A glutamate, preceded by two tyrosines, closes the sequence of this target, a DUF7660 family protein from an unclassified Paenibacillus (the sequence may be one domain of the protein). The binder was a 93-residue helical minibinder placed against that tail and the helices beside it. All structures and effects on binding described here were inferred by computation, and none was observed in an experiment.

Target sequence: MGKPNDLIDHIKTKEDFIQFVSLLRDNLAHKPEEWENRALADYFDAIESWMQDMDGFYQNQNKETPADASWQLFASILMAAKYYE

Starting binder sequence: SRLLEEARELLREIREALEKGGNPAALVDRLHPFIGAYELAKEKNPEVFREKEALQRELKEEMKDASWEERRVIRLKRMEKFVRYLIEELERQ

In the starting model, the binder's second helix lay against an aromatic patch of the target made of Trp50, Phe57, Tyr83 and Tyr84. Arginines from its fourth helix reached the target's Ser49, Asp53 and terminal Glu85. Each substitution was made in the binder and judged against the working design, the best one up to that point, which was initially the starting sequence.

Changing Arg72 to Gln, in the fourth helix, was predicted to be deleterious. The arginine had formed a salt bridge with the target's Asp53 and a hydrogen bond to the backbone of Gln52. The shorter, neutral glutamine only grazed Asp53, and the binder's Trp68 lost its contact with the target's Glu48. This acidic spot probably called for both charge and reach, and Arg72 stayed.

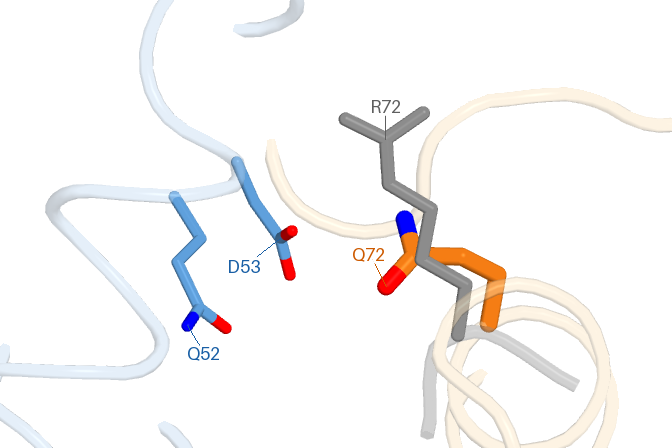
Arg72 to Gln beside the target's Gln52 and Asp53, with the old side chain in gray, the new one in orange and target residues in blue. The close-ups each come from a single predicted structure, whose polar contacts are dashed; only those that persist from model to model count as bonds in the text.

Ala25 to Ile, in the second helix, was expected to hurt severely. The alanine had nestled among the target's Trp50, Asp53, Phe57 and Tyr84, with its backbone hydrogen bonded to Tyr84. With isoleucine, the binder could not be placed reliably. Although the surroundings were largely hydrophobic, they apparently had no room for a branched side chain.

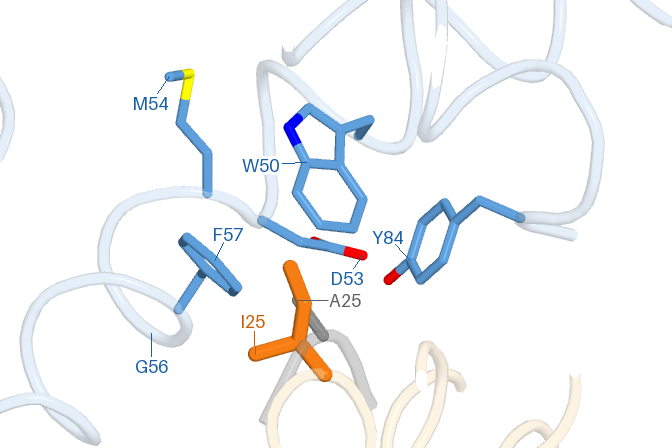
Ala25 to Ile, with the target's Trp50, Asp53, Phe57 and Tyr84.

A design combining Asp29 to Pro and Arg78 to His outperformed the working design in silico. In the second helix, Pro29 exchanged the aspartate's hydrogen bond to the target's Gln61 for nonpolar contact with Phe57. In the fourth, His78 still lay against the target's Glu85, with a hydrogen bond in place of the salt bridge. Elsewhere, the binder's Lys52 gained salt bridges to the target's Glu36 and Glu85, and its Lys42 bonded to the backbone of the target's Glu33. Neither substitution could be credited alone, and both were carried forward.

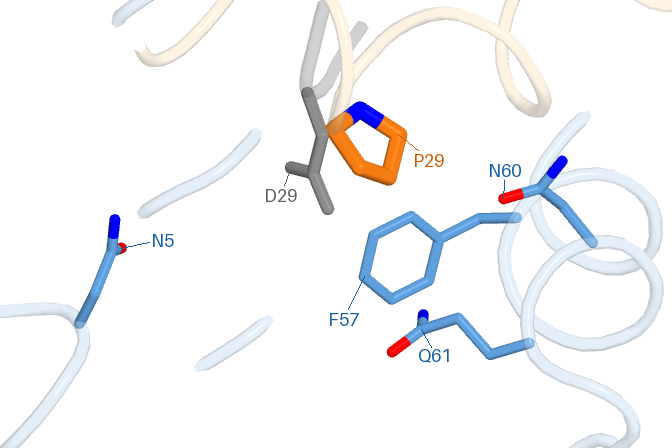
Asp29 to Pro, with the target's Phe57, Asn60 and Gln61.

For Gln56 to Glu together with Arg75 to Lys, the predicted effect was negative. Gln56, in the third helix, had bonded to the backbone of the target's Glu36, whereas glutamate put a like charge near Glu36 and Glu85. Lys75, in the fourth helix, still rested on the target's Tyr84 and Glu85 but lacked the arginine's hydrogen bonds to Ser49 and the Glu85 backbone. The binder's Lys52 and His78 also lost their bonds to Glu85. Either substitution could have been responsible, and neither was kept.

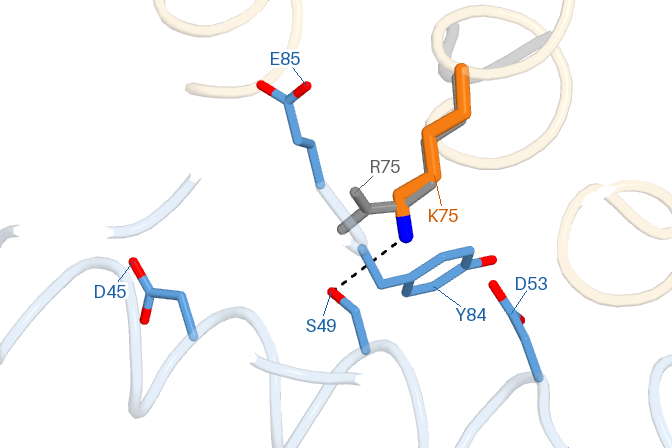
Arg75 to Lys, with the target's Ser49, Tyr84 and Glu85.

Asn23 to Asp, in the loop before the second helix, underperformed badly in silico. Asparagine had touched the target's Asp53 and Gly56 and hydrogen bonded to the Asp53 backbone. Aspartate retained only the Gly56 contact. The two side chains are nearly the same shape, so the likely cause was chemical: a carboxylate cannot donate a hydrogen bond to a backbone carbonyl, and it brings negative charge toward an acidic residue.

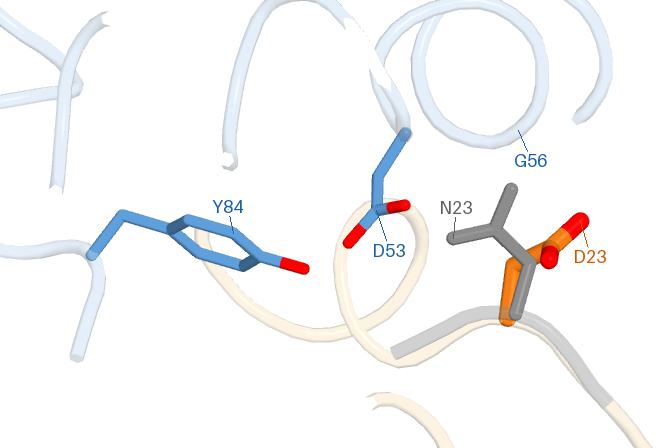
Asn23 to Asp, with the target's Asp53, Gly56 and Tyr84.

Replacing Glu53 with Tyr, in the third helix, was predicted to be roughly neutral. The glutamate had paired with the target's Arg38, while tyrosine found no consistent partner. That salt bridge seemed to contribute little, as is common for ion pairs exposed to water. The working design kept Glu53.

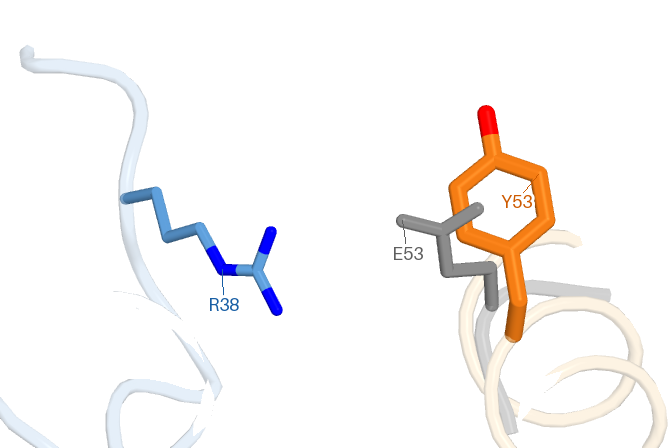
Glu53 to Tyr, with the target's Arg38.

Ala25 to Trp with Glu39 to Tyr, both in the second helix, had a strongly negative predicted effect. No dependable model of the complex emerged. Ala25 had been enclosed by the target's Trp50, Asp53 and Tyr84, while Glu39 had only brushed its Glu34. Since isoleucine had already seemed too large at position 25, tryptophan was the likelier cause, though this design did not separate the two.

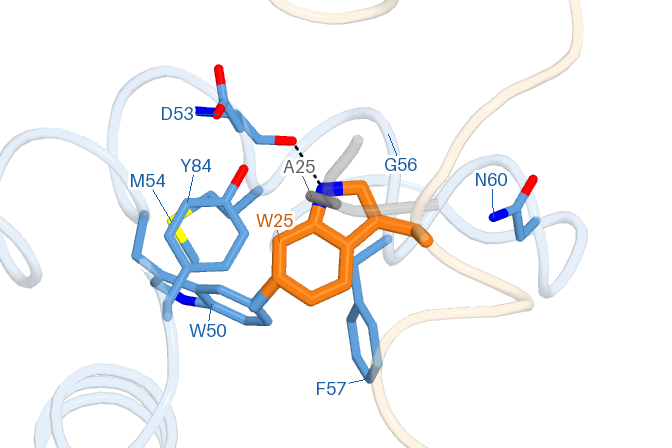
Ala25 to Trp, with the target's Trp50, Asp53, Phe57 and Tyr84.

Arg75 to Tyr performed about as well as the working design in silico. Tyrosine preserved the packing on the target's Tyr84 and Glu85 and the hydrogen bond to the Glu85 backbone, but not the bond to Ser49. The binder's Lys52 and His78 lost their bonds to Glu85, while its Ala25, Val28 and His32 gained contacts with the target's Tyr84, Phe57 and Pro4, respectively. These shifts may have offset one another, and a positive charge did not appear essential here. Arg75 was retained.

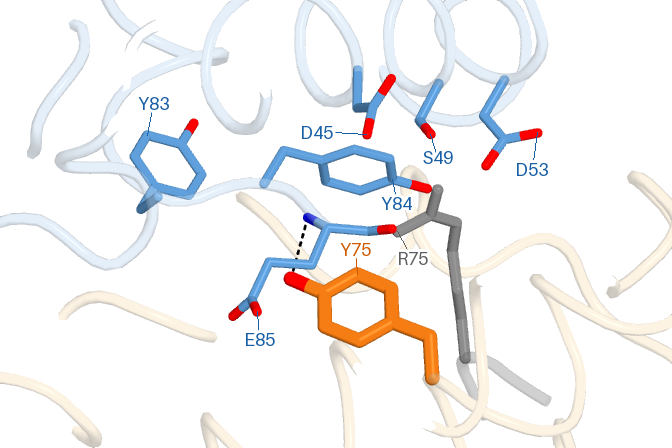
Arg75 to Tyr, with the target's Ser49, Tyr84 and Glu85.

The pairing of Ala25 to Leu and Ala26 to Phe was predicted to be highly deleterious. The alanines had sat close against the target, Ala25 on Trp50, Asp53 and Tyr84, and Ala26 on Gly56. With both enlarged, the binder's position became uncertain. The added bulk probably held the second helix off the surface, but the cost of Phe26 alone remained unknown.

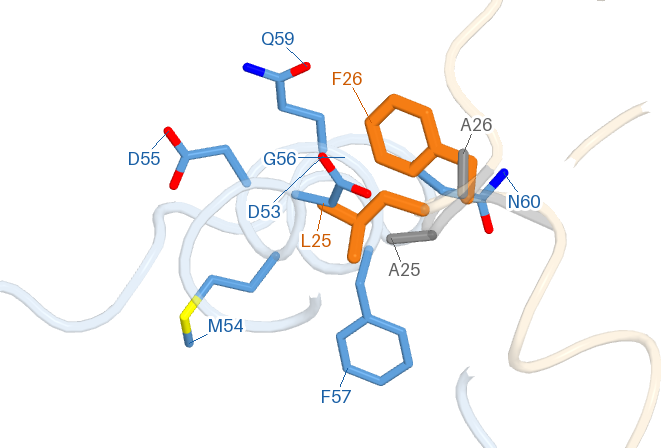
Ala25 to Leu and Ala26 to Phe, laid onto the earlier design's pose, with the target's Asp53, Gly56, Phe57 and Asn60.

Ala25 to Arg, accompanied by Pro29 to Ala, was expected to hurt greatly. Pro29 had rested on the target's Phe57, and Ala25 beside its Asp53, but the variant gave no trustworthy arrangement. Arginine might in principle pair with that aspartate, yet it would first have to fit the space a methyl group had occupied. Crowding was a plausible explanation, with the effect of Ala29 unresolved.

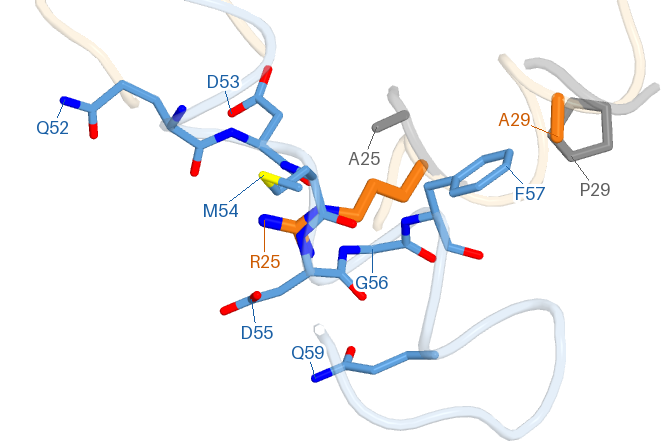
Ala25 to Arg and Pro29 to Ala, laid onto the earlier design's pose, with the target's Asp53, Gly56 and Phe57.

A design carrying Ala25 to Lys and Arg75 to Phe underperformed by a wide margin in silico, and could not be docked convincingly. Lysine placed a long, charged chain where alanine had met the target's Trp50 and Tyr84. Phenylalanine could not supply the side-chain hydrogen bonds that Arg75 had made to the target's Ser49 and Glu85. Because position 25 could plausibly account for the whole loss, this said little about Phe75.

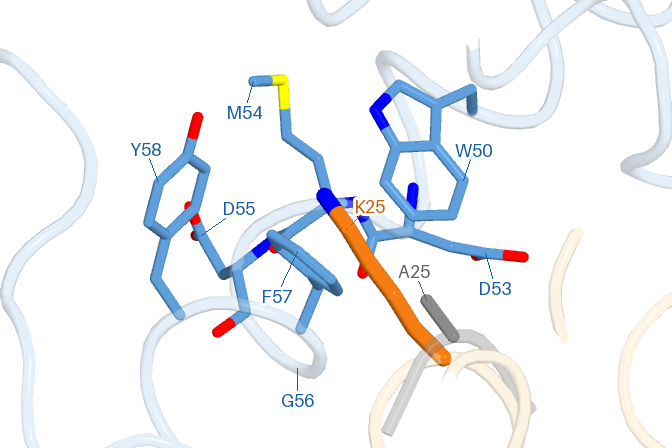
Ala25 to Lys, laid onto the earlier design's pose, with the target's Trp50, Asp53 and Phe57.

Ala25 to Glu on its own had a large negative predicted effect, again leaving no reliable complex. A carboxylate would be poorly suited to the space between the target's aromatic rings and Asp53. However, nonpolar and basic replacements had fared similarly, which pointed to size as the shared problem.

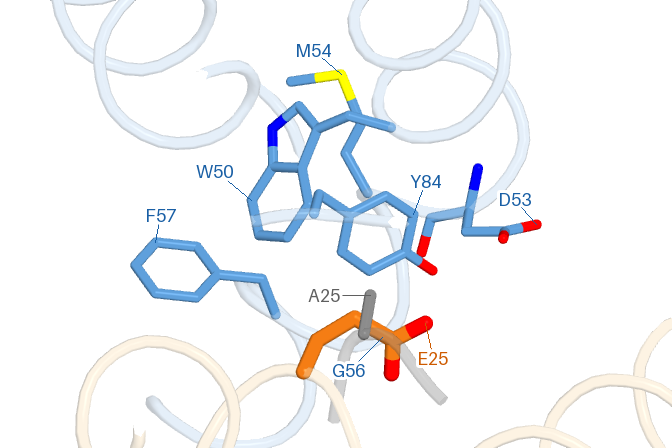
Ala25 to Glu, with the target's Trp50, Asp53, Phe57 and Tyr84.

Gln56 to Pro was expected to hurt. The hydrogen bond to the backbone of the target's Glu36 disappeared, and proline made only marginal contact with Glu85. The binder's Lys52 lost its salt bridges to both glutamates, and Lys42 its bond to the target's Glu33. Proline has no hydrogen bond donor and may also have distorted the third helix, so Gln56 stayed.

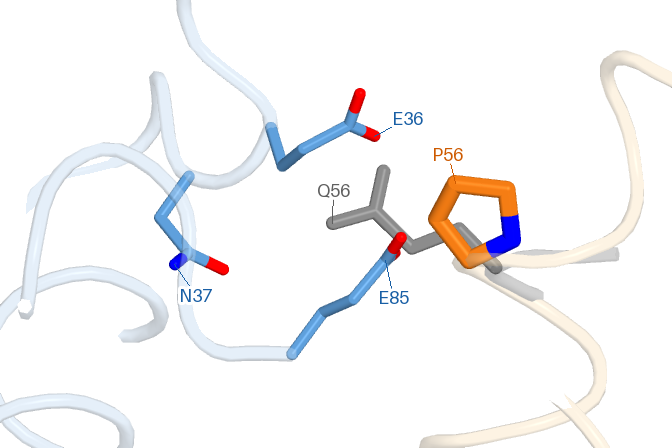
Gln56 to Pro, with the target's Glu36, Asn37 and Glu85.

Combining Ala25 to Glu with Arg75 to Lys was predicted to be severely deleterious. Neither Ala25's contacts with the target's aromatic patch nor Arg75's with Ser49 and the tail could be compared, since the binder had no well-defined placement. Glu25 alone had done the same, and lysine did not rescue it.

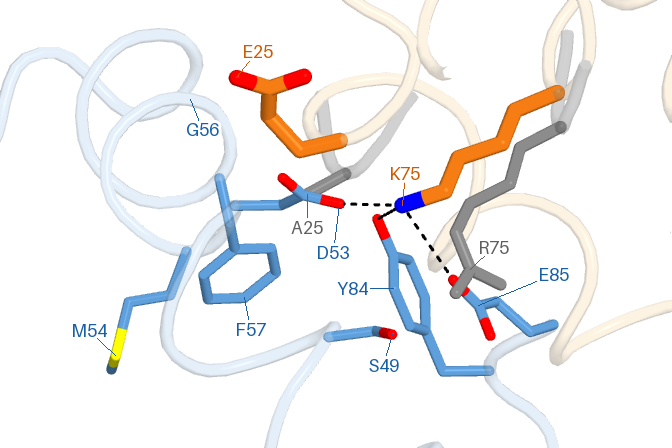
Ala25 to Glu and Arg75 to Lys, with the target's Ser49, Asp53, Tyr84 and Glu85.

Gln56 to His was predicted to be beneficial. Histidine kept the hydrogen bond to the backbone of the target's Glu36 and added bonds to Asp42 and Glu85. The binder's Lys60 also bonded to the Glu85 backbone, and the backbone of Ala25 to the target's Tyr84. An imidazole able to donate hydrogen bonds seemed well matched to this acidic cluster, consistent with the poorer results for designs bearing glutamate or proline here. His56 joined the working design.

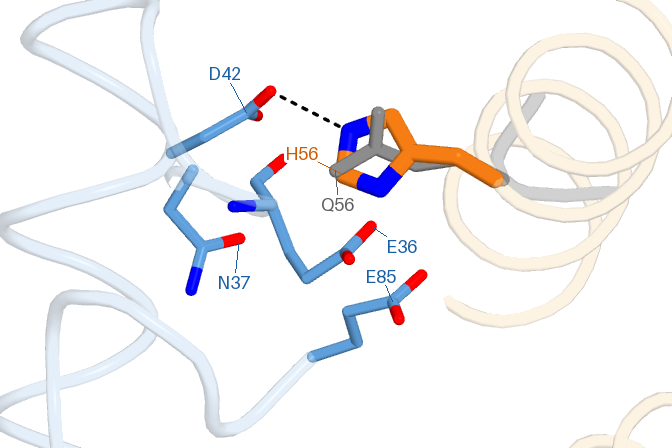
Gln56 to His, with the target's Glu36, Asp42 and Glu85.

Glu39 to Tyr, this time alone, was expected to help. The glutamate had lain against the target's Glu34, and tyrosine only skimmed Glu36. The binder's His32 gained contact with the target's Tyr83, while Lys42 lost its bond to the target's Glu33. These contacts did not clearly explain the gain, although removing a negative charge near an acidic stretch may have contributed. Tyr39 was carried forward, and the result supported blaming Trp25 in the earlier pairing.

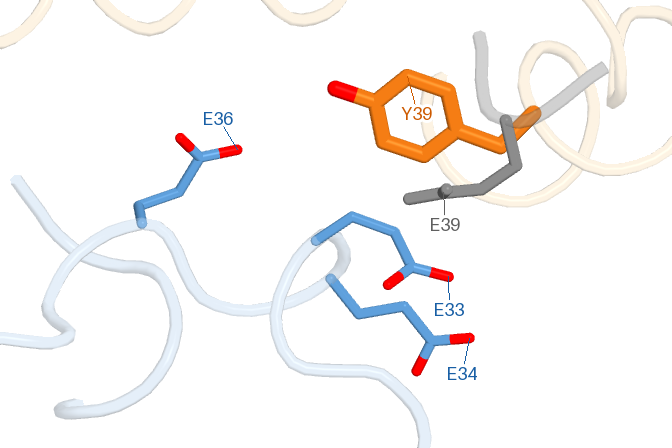
Glu39 to Tyr, with the target's Glu33, Glu34 and Glu36.

Arg75 to Leu underperformed sharply in silico. Leucine still lay on the target's Tyr84 and Glu85 but bonded to neither Ser49 nor the Glu85 backbone. The second helix also shifted its contacts: Ala25 left the target's Phe57, Ala26 left Gly56, and Pro29 reached Trp50 and Tyr83. Tyrosine had been tolerated without the Ser49 bond, so the bond to the Glu85 backbone, also missing with lysine, was probably the more important one. Arg75 stayed.

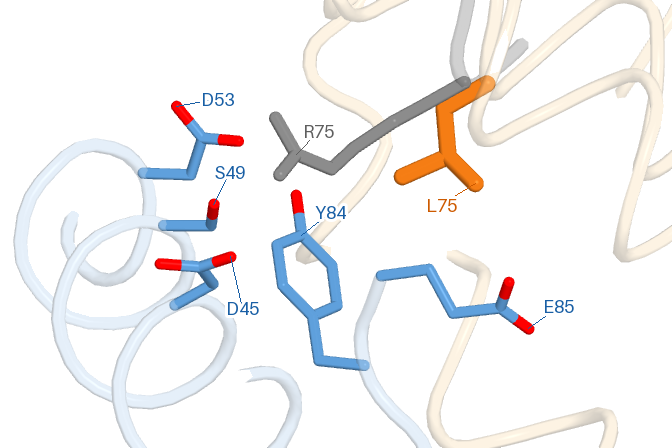
Arg75 to Leu, with the target's Ser49, Tyr84 and Glu85.

The best design overall carried Asp29 to Pro, Glu39 to Tyr, Gln56 to His and Arg78 to His. It far outperformed the starting design in silico, and its interface was modelled with confidence.

Final binder sequence: SRLLEEARELLREIREALEKGGNPAALVPRLHPFIGAYYLAKEKNPEVFREKEALHRELKEEMKDASWEERRVIRLKHMEKFVRYLIEELERQ

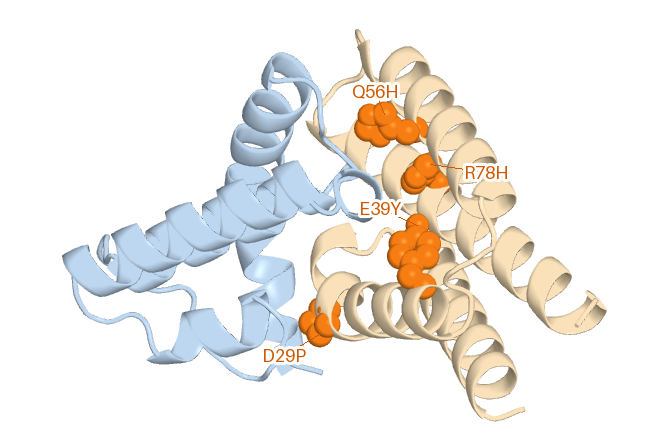
The final complex, with the target in pale blue, the binder in pale orange and the side chains that differ from the start as orange spheres.

Against this target, the predictions favored a close fit to the aromatic patch of Trp50, Phe57, Tyr83 and Tyr84. That meant alanine at binder position 25, with Ala26, Val28 and Pro29 packed alongside, although Pro29 was only ever introduced together with His78. Around the target's Asp53, they favored a neutral hydrogen bond donor at binder position 23 and a long, positive side chain at 72.

The target's Glu85 was the hub of the modelled polar contacts, meeting the binder's Lys52, His56, Lys60, Arg75 and His78. Histidine was preferred at position 56, where it linked that residue to Glu36 and Asp42. Position 75 appeared to need a side chain that could both pack on the tail and hydrogen bond to its backbone, as arginine and tyrosine did. Tyrosine was favored over glutamate at 39, while the salt bridge from 53 seemed dispensable. The predictions argued against enlarging Ala25, placing proline at 56, putting leucine at 75, and bringing carboxylates close to the target's acidic residues.